The target is cystatin B (stefin B) from Archelosauria, a member of a family of cysteine protease inhibitors. Its site comprises the N-terminal segment, a central hairpin and a tyrosine near the C terminus.

Target sequence: MLCGGASAARPATEETQRIAEQVKAQLEEKEGKTFDVFTAVEFKTQVVAGTNYFIKVHVGNEEFLHLRVFKSLPHENEQLSLHSYQGSKTKHDELAYF

Starting antibody Fv: VH: QVQLQQSGPDVVRPGVSVKISCKGSGYTNTDYVIHWVKQSHAKSLEWIGVIIVNNGVTKYNQKFKGKAAITVDKSSSTAYLELARLTSEDSAIYYCASVDMVANEEYWGQGTSVTVSS VL: DIVLTQSPATLSVTPGDSVSLSCRASQTVDDNLHWYQQKSHESPRLLIKYASELDSGIPSRFSGSGSGTDFTLSINSVETEDFGMYFCQQSYSLPVTFGAGTKLELK

Co-folded model of the target and the binder:
């Protein structure tokens, strides 16, 4: 599958957690609150002129968020930015393109 | 269902440019990308580059920088590949392929033969 | 660039045989390895995406396995319409690259 396709959902890795943590402050600013629980549980990747990470994050009380995080290309220093997010998710809501 | 129709075959002299079209139909959204791929008789498939339709951002295989230019006309759902200053090494079949980022689906055009002849 | 090495170059079989095609990457591509079929005078057709996921409409006799650097396409009970070229392709990093292909032909 050429670039633009998304992988299947995979269990979060230490790298997935690091990516989520690097955009946590951006998310907290947009939500107007802090998250004491912030655990990546699964992710999808989509390579398109950089890489989109779709990350399911557990935020406590059986509540989940879906993050879309963009990682730029290596010659652009692989900078991470929060592109968008979806709130009020459950563990059963599947990661999808947004 | 998405279908990609490419322009017909080109037989051209060395040194000229050609522009290949790839007209799509059946798209239900604008969140898709268009790839171009070269297949020469002596070689496997070579990726030329990609254009992100909704913002016009392109990425190229370094091998094709200065040779290839990818553009899109959103109003007609048509992507283009322009090949500059053709040599015999540019003789190949050129494919367009789309990836629908929402549906996670890939579609291929029928291919366009380019023959560079003296 | 990530080099994909396919083996064997040619595989001669009789319909009903089961076969395996190999693809090795020069570095890890995780599961971002895909398989295509190409018949004479046709466009490539996506068979397997992300190492093991069948594309829509692909017969279940096709399957993919592997991760990292070593990948296998398997065809259980080859049918006459399966003869042609098979390419692996990675989308882990740019540029996108393809293997040189394996020809599946009638014995």
């Amino acid at each position: 599958m050429l670039c633009g396709g998304a992988s299947a959902a995979r269990p979060a890795t230490e790298e997935t957690q690091r990516i989520a943590e690097q955009v946590k402050a951006q998310l907290e600013e947009k939500e107007g609150k802090t998250f004491d629980v912030f655990t990546a549980v699964e992710f999808k990747t989509q390579v398109v002129a950089g890489t989109n990470y779709f990350i399911k994050v557990h935020v406590g009380n059986e509540e989940f968020l879906h993050l879309r995080v963009f990682k730029s290309l290596p010659h652009e220093n692989e900078q991470l930015s929060l592109h968008s997010y979806q709130g009020s998710k459950t563990k059963h809501d599947e990661l999808a393109y947004f | 269902q998405v279908q990609l129709q490419q322009s017909g075959p080109d037989v051209v002299r060395p040194g000229v440019s050609v522009k290949i079209s790839c007209k799509g139909s059946g798209y239900t959204n604008t969140d898709y990308v268009i790839h171009w791929v070269k297949q020469s008789h002596a070689k496997s498939l070579e990726w030329i580059g990609v254009i992100i339709v909704n913002n016009g951002v392109t990425k190229y295989n370094q091998k094709f920088k200065g040779k290839a230019a990818i553009t899109v006309d959103k109003s007609s759902s048509t992507a283009y590949l322009e090949l500059a200053r053709l040599t015999s090494e540019d003789s190949a079949i050129y494919y367009c392929a789309s990836v629908d980022m929402v549906a996670n689906e890939e579609y291929w055009g029928q291919g366009t033969s380019v023959t560079v002849s003296s | 660039d990530i080099v994909l090495t396919q083996s064997p170059a040619t595989l001669s079989v009789t319909p009903g045989d089961s076969v395996s095609l190999s693809c090795r990457a020069s570095q890890t591509v995780d599961d971002n390895l895909h398989w295509y079929q190409q018949k004479s005078h046709e466009s490539p057709r996506l068979l397997i995406k992300y190492a093991s996921e069948l594309d829509s409409g692909i017969p279940s006799r096709f399957s993919g396995s592997g991760s990292g650097t070593d990948f296998t396409l398997s065809i259980n009970s080859v049918e006459t319409e399966d003869f042609g070229m098979y390419f692996c392709q990675q989308s882990y990093s740019l540029p996108v690259t393809f293997g040189a292909g394996t020809k599946l032909e009638l014995k």

Residues are numbered sequentially along each chain; those labeled heavy or light are the antibody's, and the rest are the target's. Initially, both antibody chains surround M1 to A6, the light chain reaches R10, and the heavy chain meets V48, A49 and Y97. All structures and binding changes are computed, not measured in the lab.

## Variant 1

Heavy T30->N changes a residue with no stable target contact. Heavy E106->L replaces a CDR-H3 glutamate that lies against M1 and L2 and hydrogen-bonds to the L2 backbone. In the prediction, the pair neither helps nor hurts binding appreciably. Heavy N30 makes no stable contact either, and heavy L106 only grazes M1 and L2, suggesting that the hydrogen bond is dispensable here. The starting Fv remains the working design.

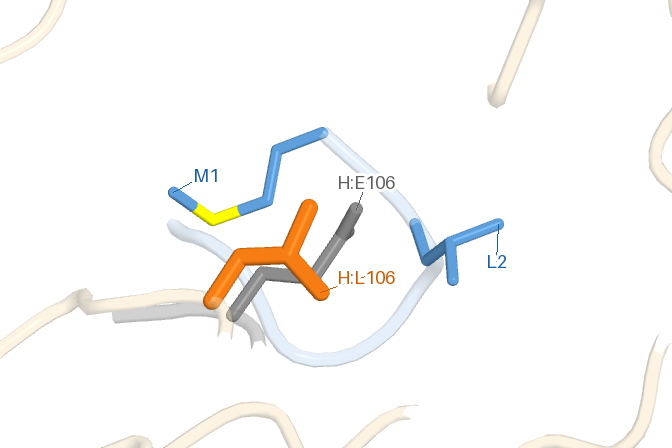
Heavy E106->L beside M1 and L2, with the old side chain gray, the new one orange and target residues blue. Throughout, dashed lines are the polar contacts of just the one model drawn; only those that persist from model to model count as bonds in the text.

## Variant 2

Heavy D31->N alters a residue resting on Y97, and light L94->V shortens one that brushes C3. Together they push predicted binding downward and are dropped. Heavy N31 still meets Y97, while light V94 loses its hold on the target. Either the lost charge or the shorter side chain could be responsible.

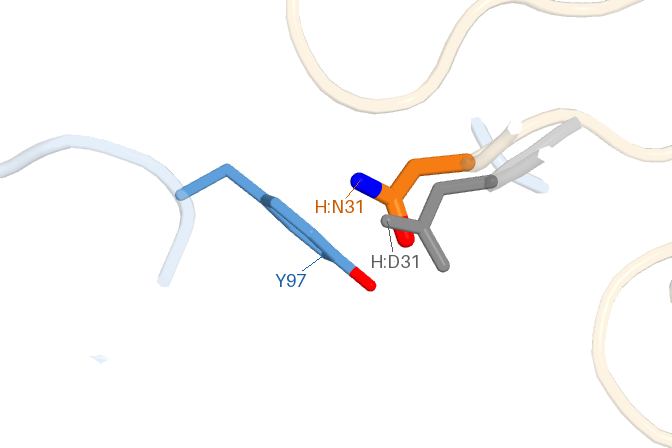
Heavy D31->N beside Y97.

## Variant 3

Heavy V99->D replaces a valine packed against L2 and G4, and light N32->W replaces an asparagine just within reach of R10. The predicted consequence for complex formation is a large loss, and both are discarded. No reliable pose emerges. Burying a carboxylate beside L2 is probably costly, although the bulky tryptophan may also interfere.

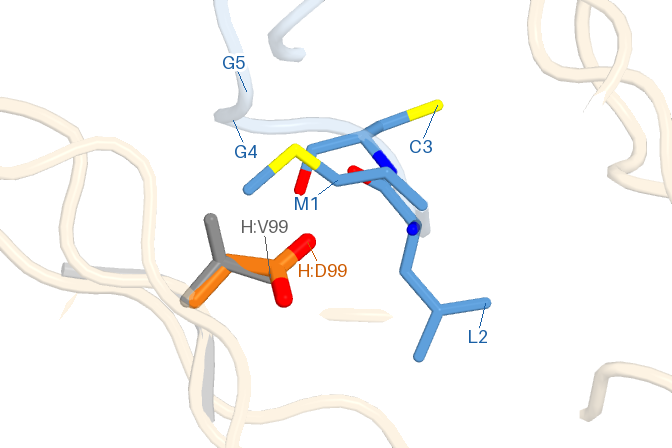
Heavy V99->D, laid onto the working design's pose, beside M1 through G5.

## Variant 4

Heavy H35->Q changes a residue that contacts L2 and C3 and hydrogen-bonds to the C3 backbone. Light N32->D adds a charge where the asparagine grazes R10. The pair makes for a better predicted binder and enters the working design. Heavy Q35 preserves the histidine's contacts, while light D32 joins light D31 in forming a salt bridge with R10. Charge complementarity is a plausible contributor, but this variant does not separate the mutations.

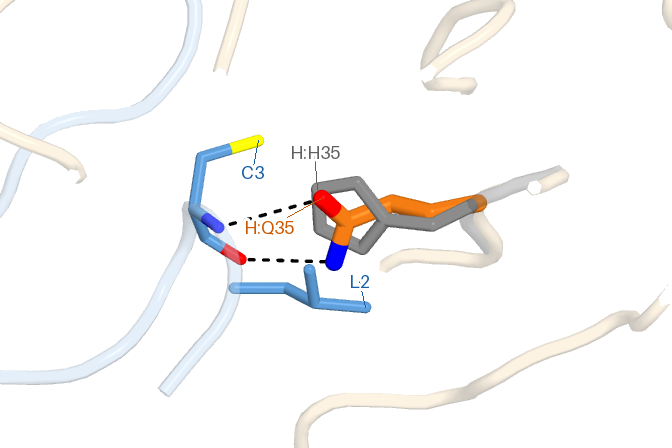
Heavy H35->Q beside L2 and C3.

## Variant 5

Heavy D31->F changes the Y97 contact, and heavy V99->S changes a residue now touching M1, L2 and G4. Light H34->F and light Y50->F replace hydrogen-bond partners of the M1 backbone and the G5 and A6 backbone, respectively. The set severely hurts predicted binding and is not retained. Both light-chain phenylalanines touch the target but cannot form those bonds, while heavy F31 and heavy S99 make only glancing contact. The losses in packing and hydrogen bonding may add up.

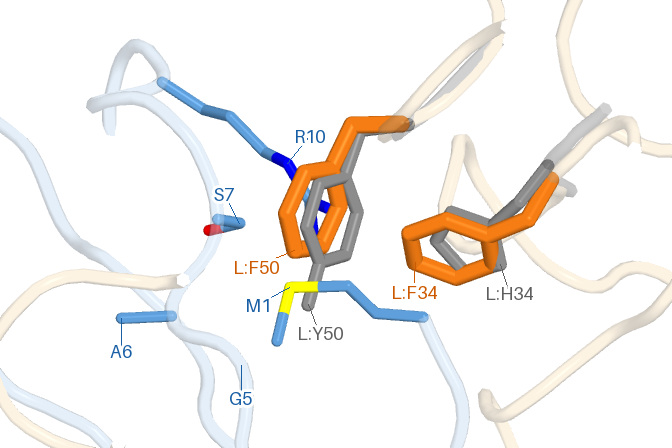
Light Y50->F and light H34->F with M1, G5, A6, S7 and R10.

## Variant 6

Heavy Q35->H restores the histidine at L2 and C3. Heavy I52->N and heavy V57->A replace residues that pack on V48 and skim A49, respectively, while heavy M101->Y replaces one touching G4, Q46 and Y97. These mutations drive predicted binding sharply downward, and none is kept. Without a dependable pose, the cause is uncertain. Reduced nonpolar coverage of the hairpin, crowding by the tyrosine and the histidine are all candidates.

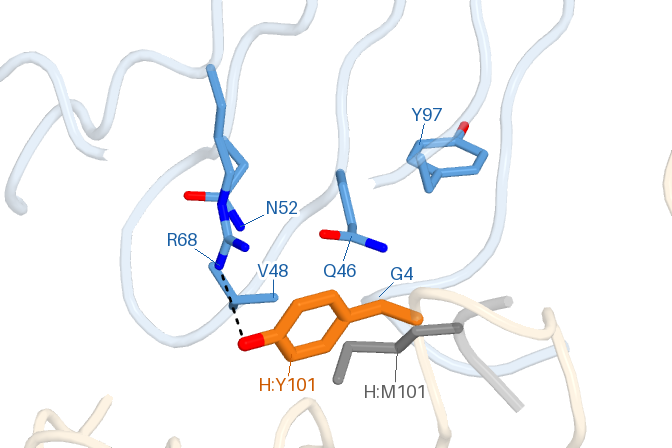
Heavy M101->Y among G4, Q46, V48, N52, R68 and Y97.

## Variant 7

Heavy D31->F again replaces the aspartate on Y97, now with light H34->Y at the residue bonded to the M1 backbone. The modelled effect on the complex is a large loss, so the working design stands. Both rings touch their target residues, but the bond from light 34 disappears, as does a salt bridge between heavy K59 and E76. A larger ring may fit poorly around M1, though variants 5 and 7 share heavy D31->F, which could equally be at fault.

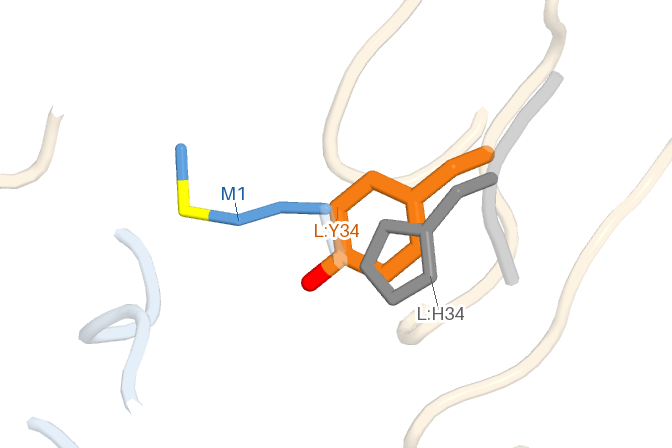
Light H34->Y beside M1.

## Variant 8

Heavy T30->D changes a residue without steady contact, and heavy V50->S one that touches C3. Heavy K59->R replaces a lysine that meets A49 and L73 and pairs with E76. Light Y50->N replaces the tyrosine lying along M1, A6 and S7 and bonded to the G5 and A6 backbone. The combination yields a better predicted binder and becomes the working design.

Heavy R59 keeps the lysine's contacts and adds a hydrogen bond to the A49 backbone. Light N50 retains the A6 bond and S7 contact, suggesting that a polar group can serve here without a ring. Heavy D30 stays off the target, heavy S50 brushes V48, and heavy W47 now meets C3. No single mutation can be credited.

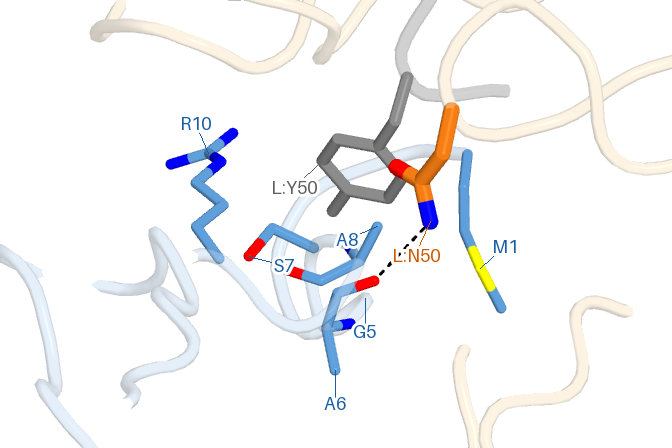
Light Y50->N with M1, G5, A6, S7, A8 and R10.

## Variant 9

Heavy V57->A trims the residue skimming A49, and heavy R59->K reverses the arginine that engages A49, L73 and E76. The pair hurts predicted binding and is set aside. Heavy A57 has no steady contact, and heavy K59 still touches A49 and L73 but lacks the hydrogen bond and salt bridge. Whether those polar contacts matter is not established, since the valine is lost too.

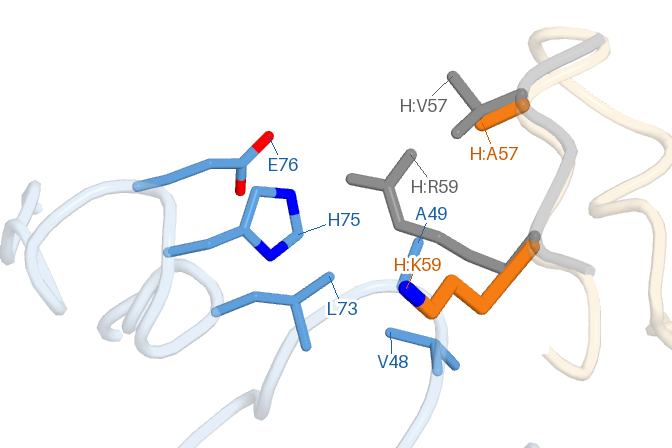
Heavy R59->K and heavy V57->A with V48, A49, L73, H75 and E76.

## Variant 10

Heavy A97->L enlarges a residue grazing L2. Light D31->S and light D32->L remove the aspartates paired with R10, and light L94->W replaces a leucine now resting on V47. Predicted binding falls steeply, and the set is rejected. Heavy L97 packs against L2 and light L32 against S7, but light S31 and light W94 make no stable contact. The added nonpolar packing probably cannot offset the loss of charge pairing at R10 and contact with V47.

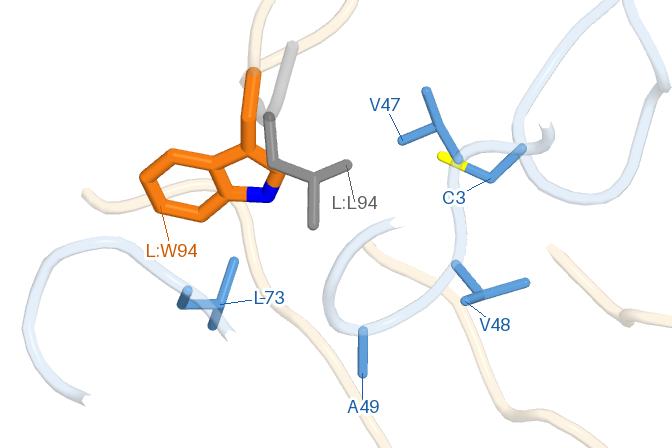
Light L94->W with C3, V47, V48, A49 and L73.

## Variant 11

Heavy R59->D alone reverses the charge of the residue that bonds to the A49 backbone, touches L73 and pairs with E76. The predicted result for complex formation is a gain, and the mutation is carried forward. Heavy D59 contacts only A49, while heavy V33 now packs against V48. The arginine's polar contacts thus appear unnecessary. A shorter side chain may let the hairpin settle differently, but the contacts do not fully explain the gain.

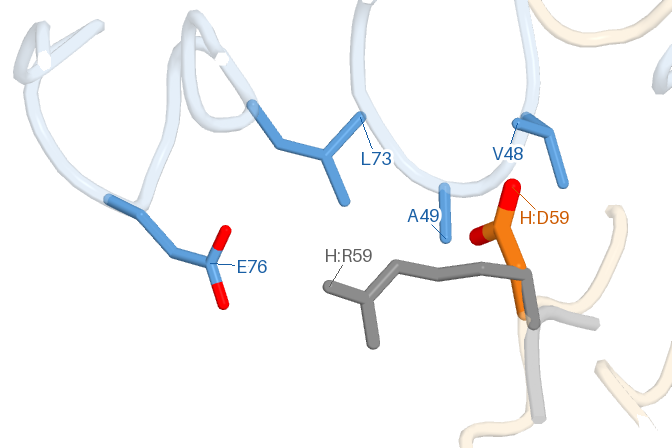
Heavy R59->D with V48, A49, L73 and E76.

## Variant 12

Heavy Q35->H is now made alone, at the residue that contacts L2 and bonds to the C3 backbone. It makes for a much worse predicted binder, so glutamine stays. Histidine keeps the same direct contacts, but heavy V33 loses V48, heavy W47 loses C3 and light F98 loses L2. The rigid ring may seat the N-terminal segment less well, which suggests that glutamine contributes to the gain in variant 4.

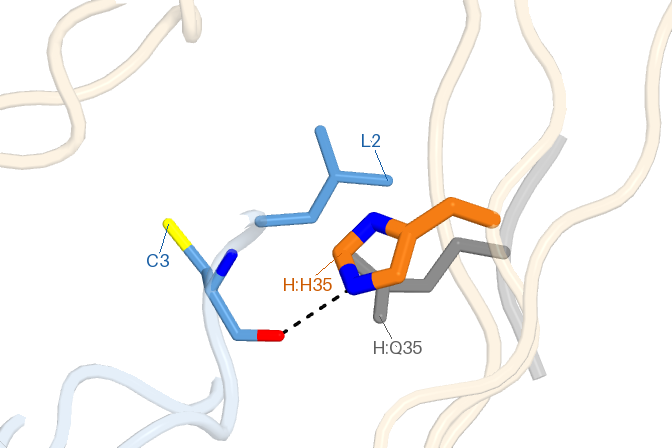
Heavy Q35->H beside L2 and C3.

## Variant 13

Light D30->N neutralizes a residue at the edge of R10. It has no appreciable effect on predicted binding and is not adopted. The asparagine is equally peripheral, and light D31 and light D32 probably already satisfy the arginine.

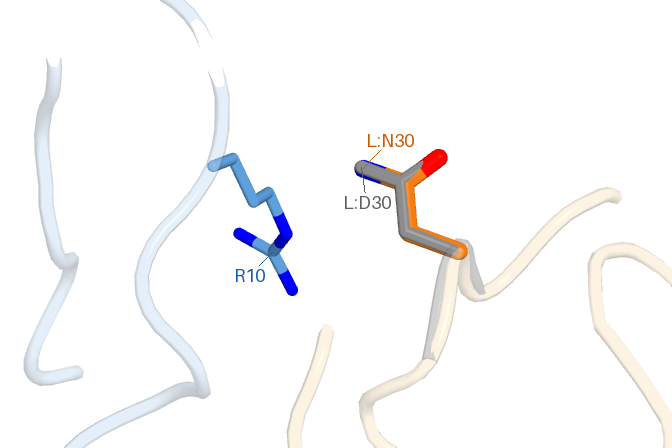
Light D30->N beside R10.

## Variant 14

Heavy D59->M replaces the aspartate on A49, and heavy V99->L enlarges the valine against L2 and G4. The pair moves predicted binding downward and is dropped. Heavy M59 reaches V48 and A49, while heavy L99 meets M1, G4 and G5 but not L2. Heavy V33 loses V48 and heavy M101 loses Q46, so the longer side chains may displace useful packing.

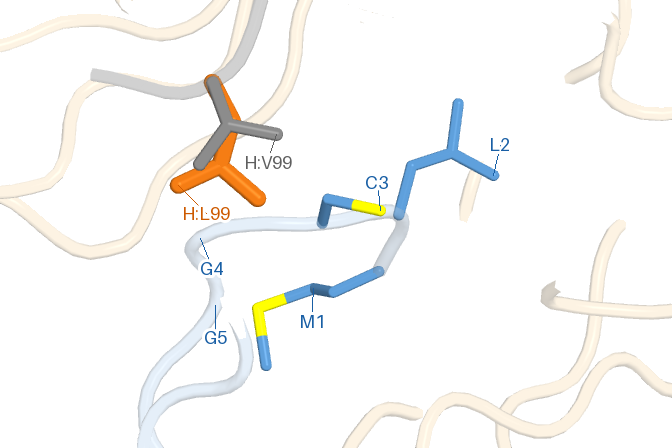
Heavy V99->L beside M1 through G5.

## Variant 15

Heavy I52->Y replaces the isoleucine packed against V48. The predicted consequence is a large loss of binding, and isoleucine is retained. Tyrosine still touches V48, and light D30 gains a salt bridge with R10, so the contacts do not account for the loss. A compact aliphatic side chain may fit the hairpin better than a long, flat ring.

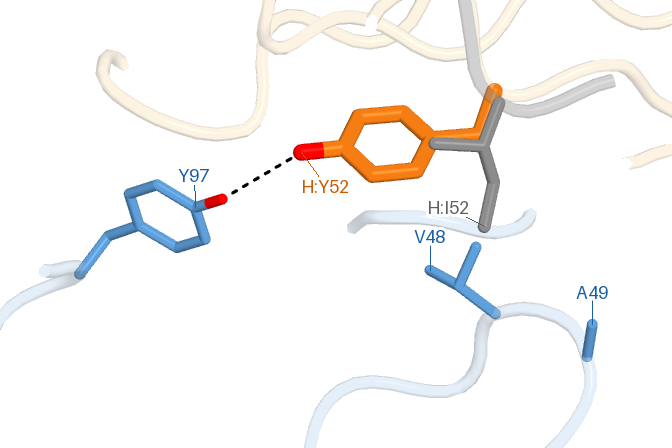
Heavy I52->Y with V48, A49 and Y97.

## Final design and target preferences

The best design overall is variant 11, which has a confidently modelled interface and is predicted to bind far better than the start. It carries heavy T30->D, H35->Q, V50->S and K59->D, with light N32->D and Y50->N.

Final sequence: VH: QVQLQQSGPDVVRPGVSVKISCKGSGYTNDDYVIQWVKQSHAKSLEWIGSIIVNNGVTDYNQKFKGKAAITVDKSSSTAYLELARLTSEDSAIYYCASVDMVANEEYWGQGTSVTVSS VL: DIVLTQSPATLSVTPGDSVSLSCRASQTVDDDLHWYQQKSHESPRLLIKNASELDSGIPSRFSGSGSGTDFTLSINSVETEDFGMYFCQQSYSLPVTFGAGTKLELK

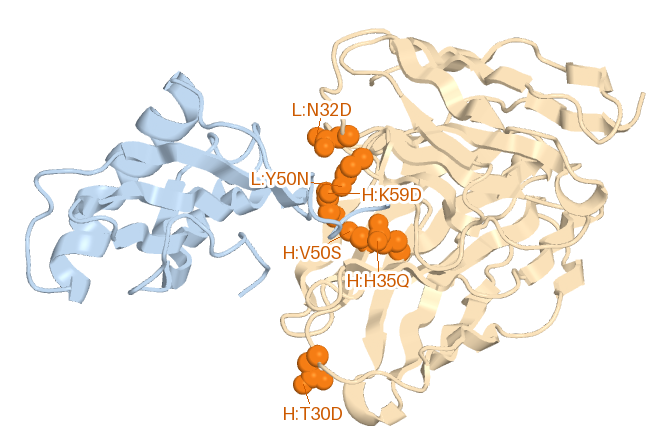
The whole final complex, with the target pale blue, the antibody pale orange and side chains that differ from the start as orange spheres.

The predictions favor an antibody that surrounds the target's N-terminal segment and hydrogen-bonds to its backbone. Glutamine at heavy 35 serves C3, light H34, Y36 and Q89 engage M1, and light N50 engages A6. A small nonpolar residue at heavy 99 suits L2 and G4. R10 is matched by acidic side chains at light 31 and 32, whereas charge at light 30 appears optional.

At the hairpin, the predictions favor aliphatic packing from heavy V33 and I52 on V48 and light L94 on V47, with a short aspartate at heavy 59 beside A49. Heavy D31, M101 and V102 cover Y97.

Single mutations argue most directly against histidine at heavy 35, tyrosine at heavy 52 and arginine in place of aspartate at heavy 59. Combined mutations also caution against larger rings at light 34, replacing heavy D31 or V99, and removing the acidic pair at R10, although their individual costs remain unresolved.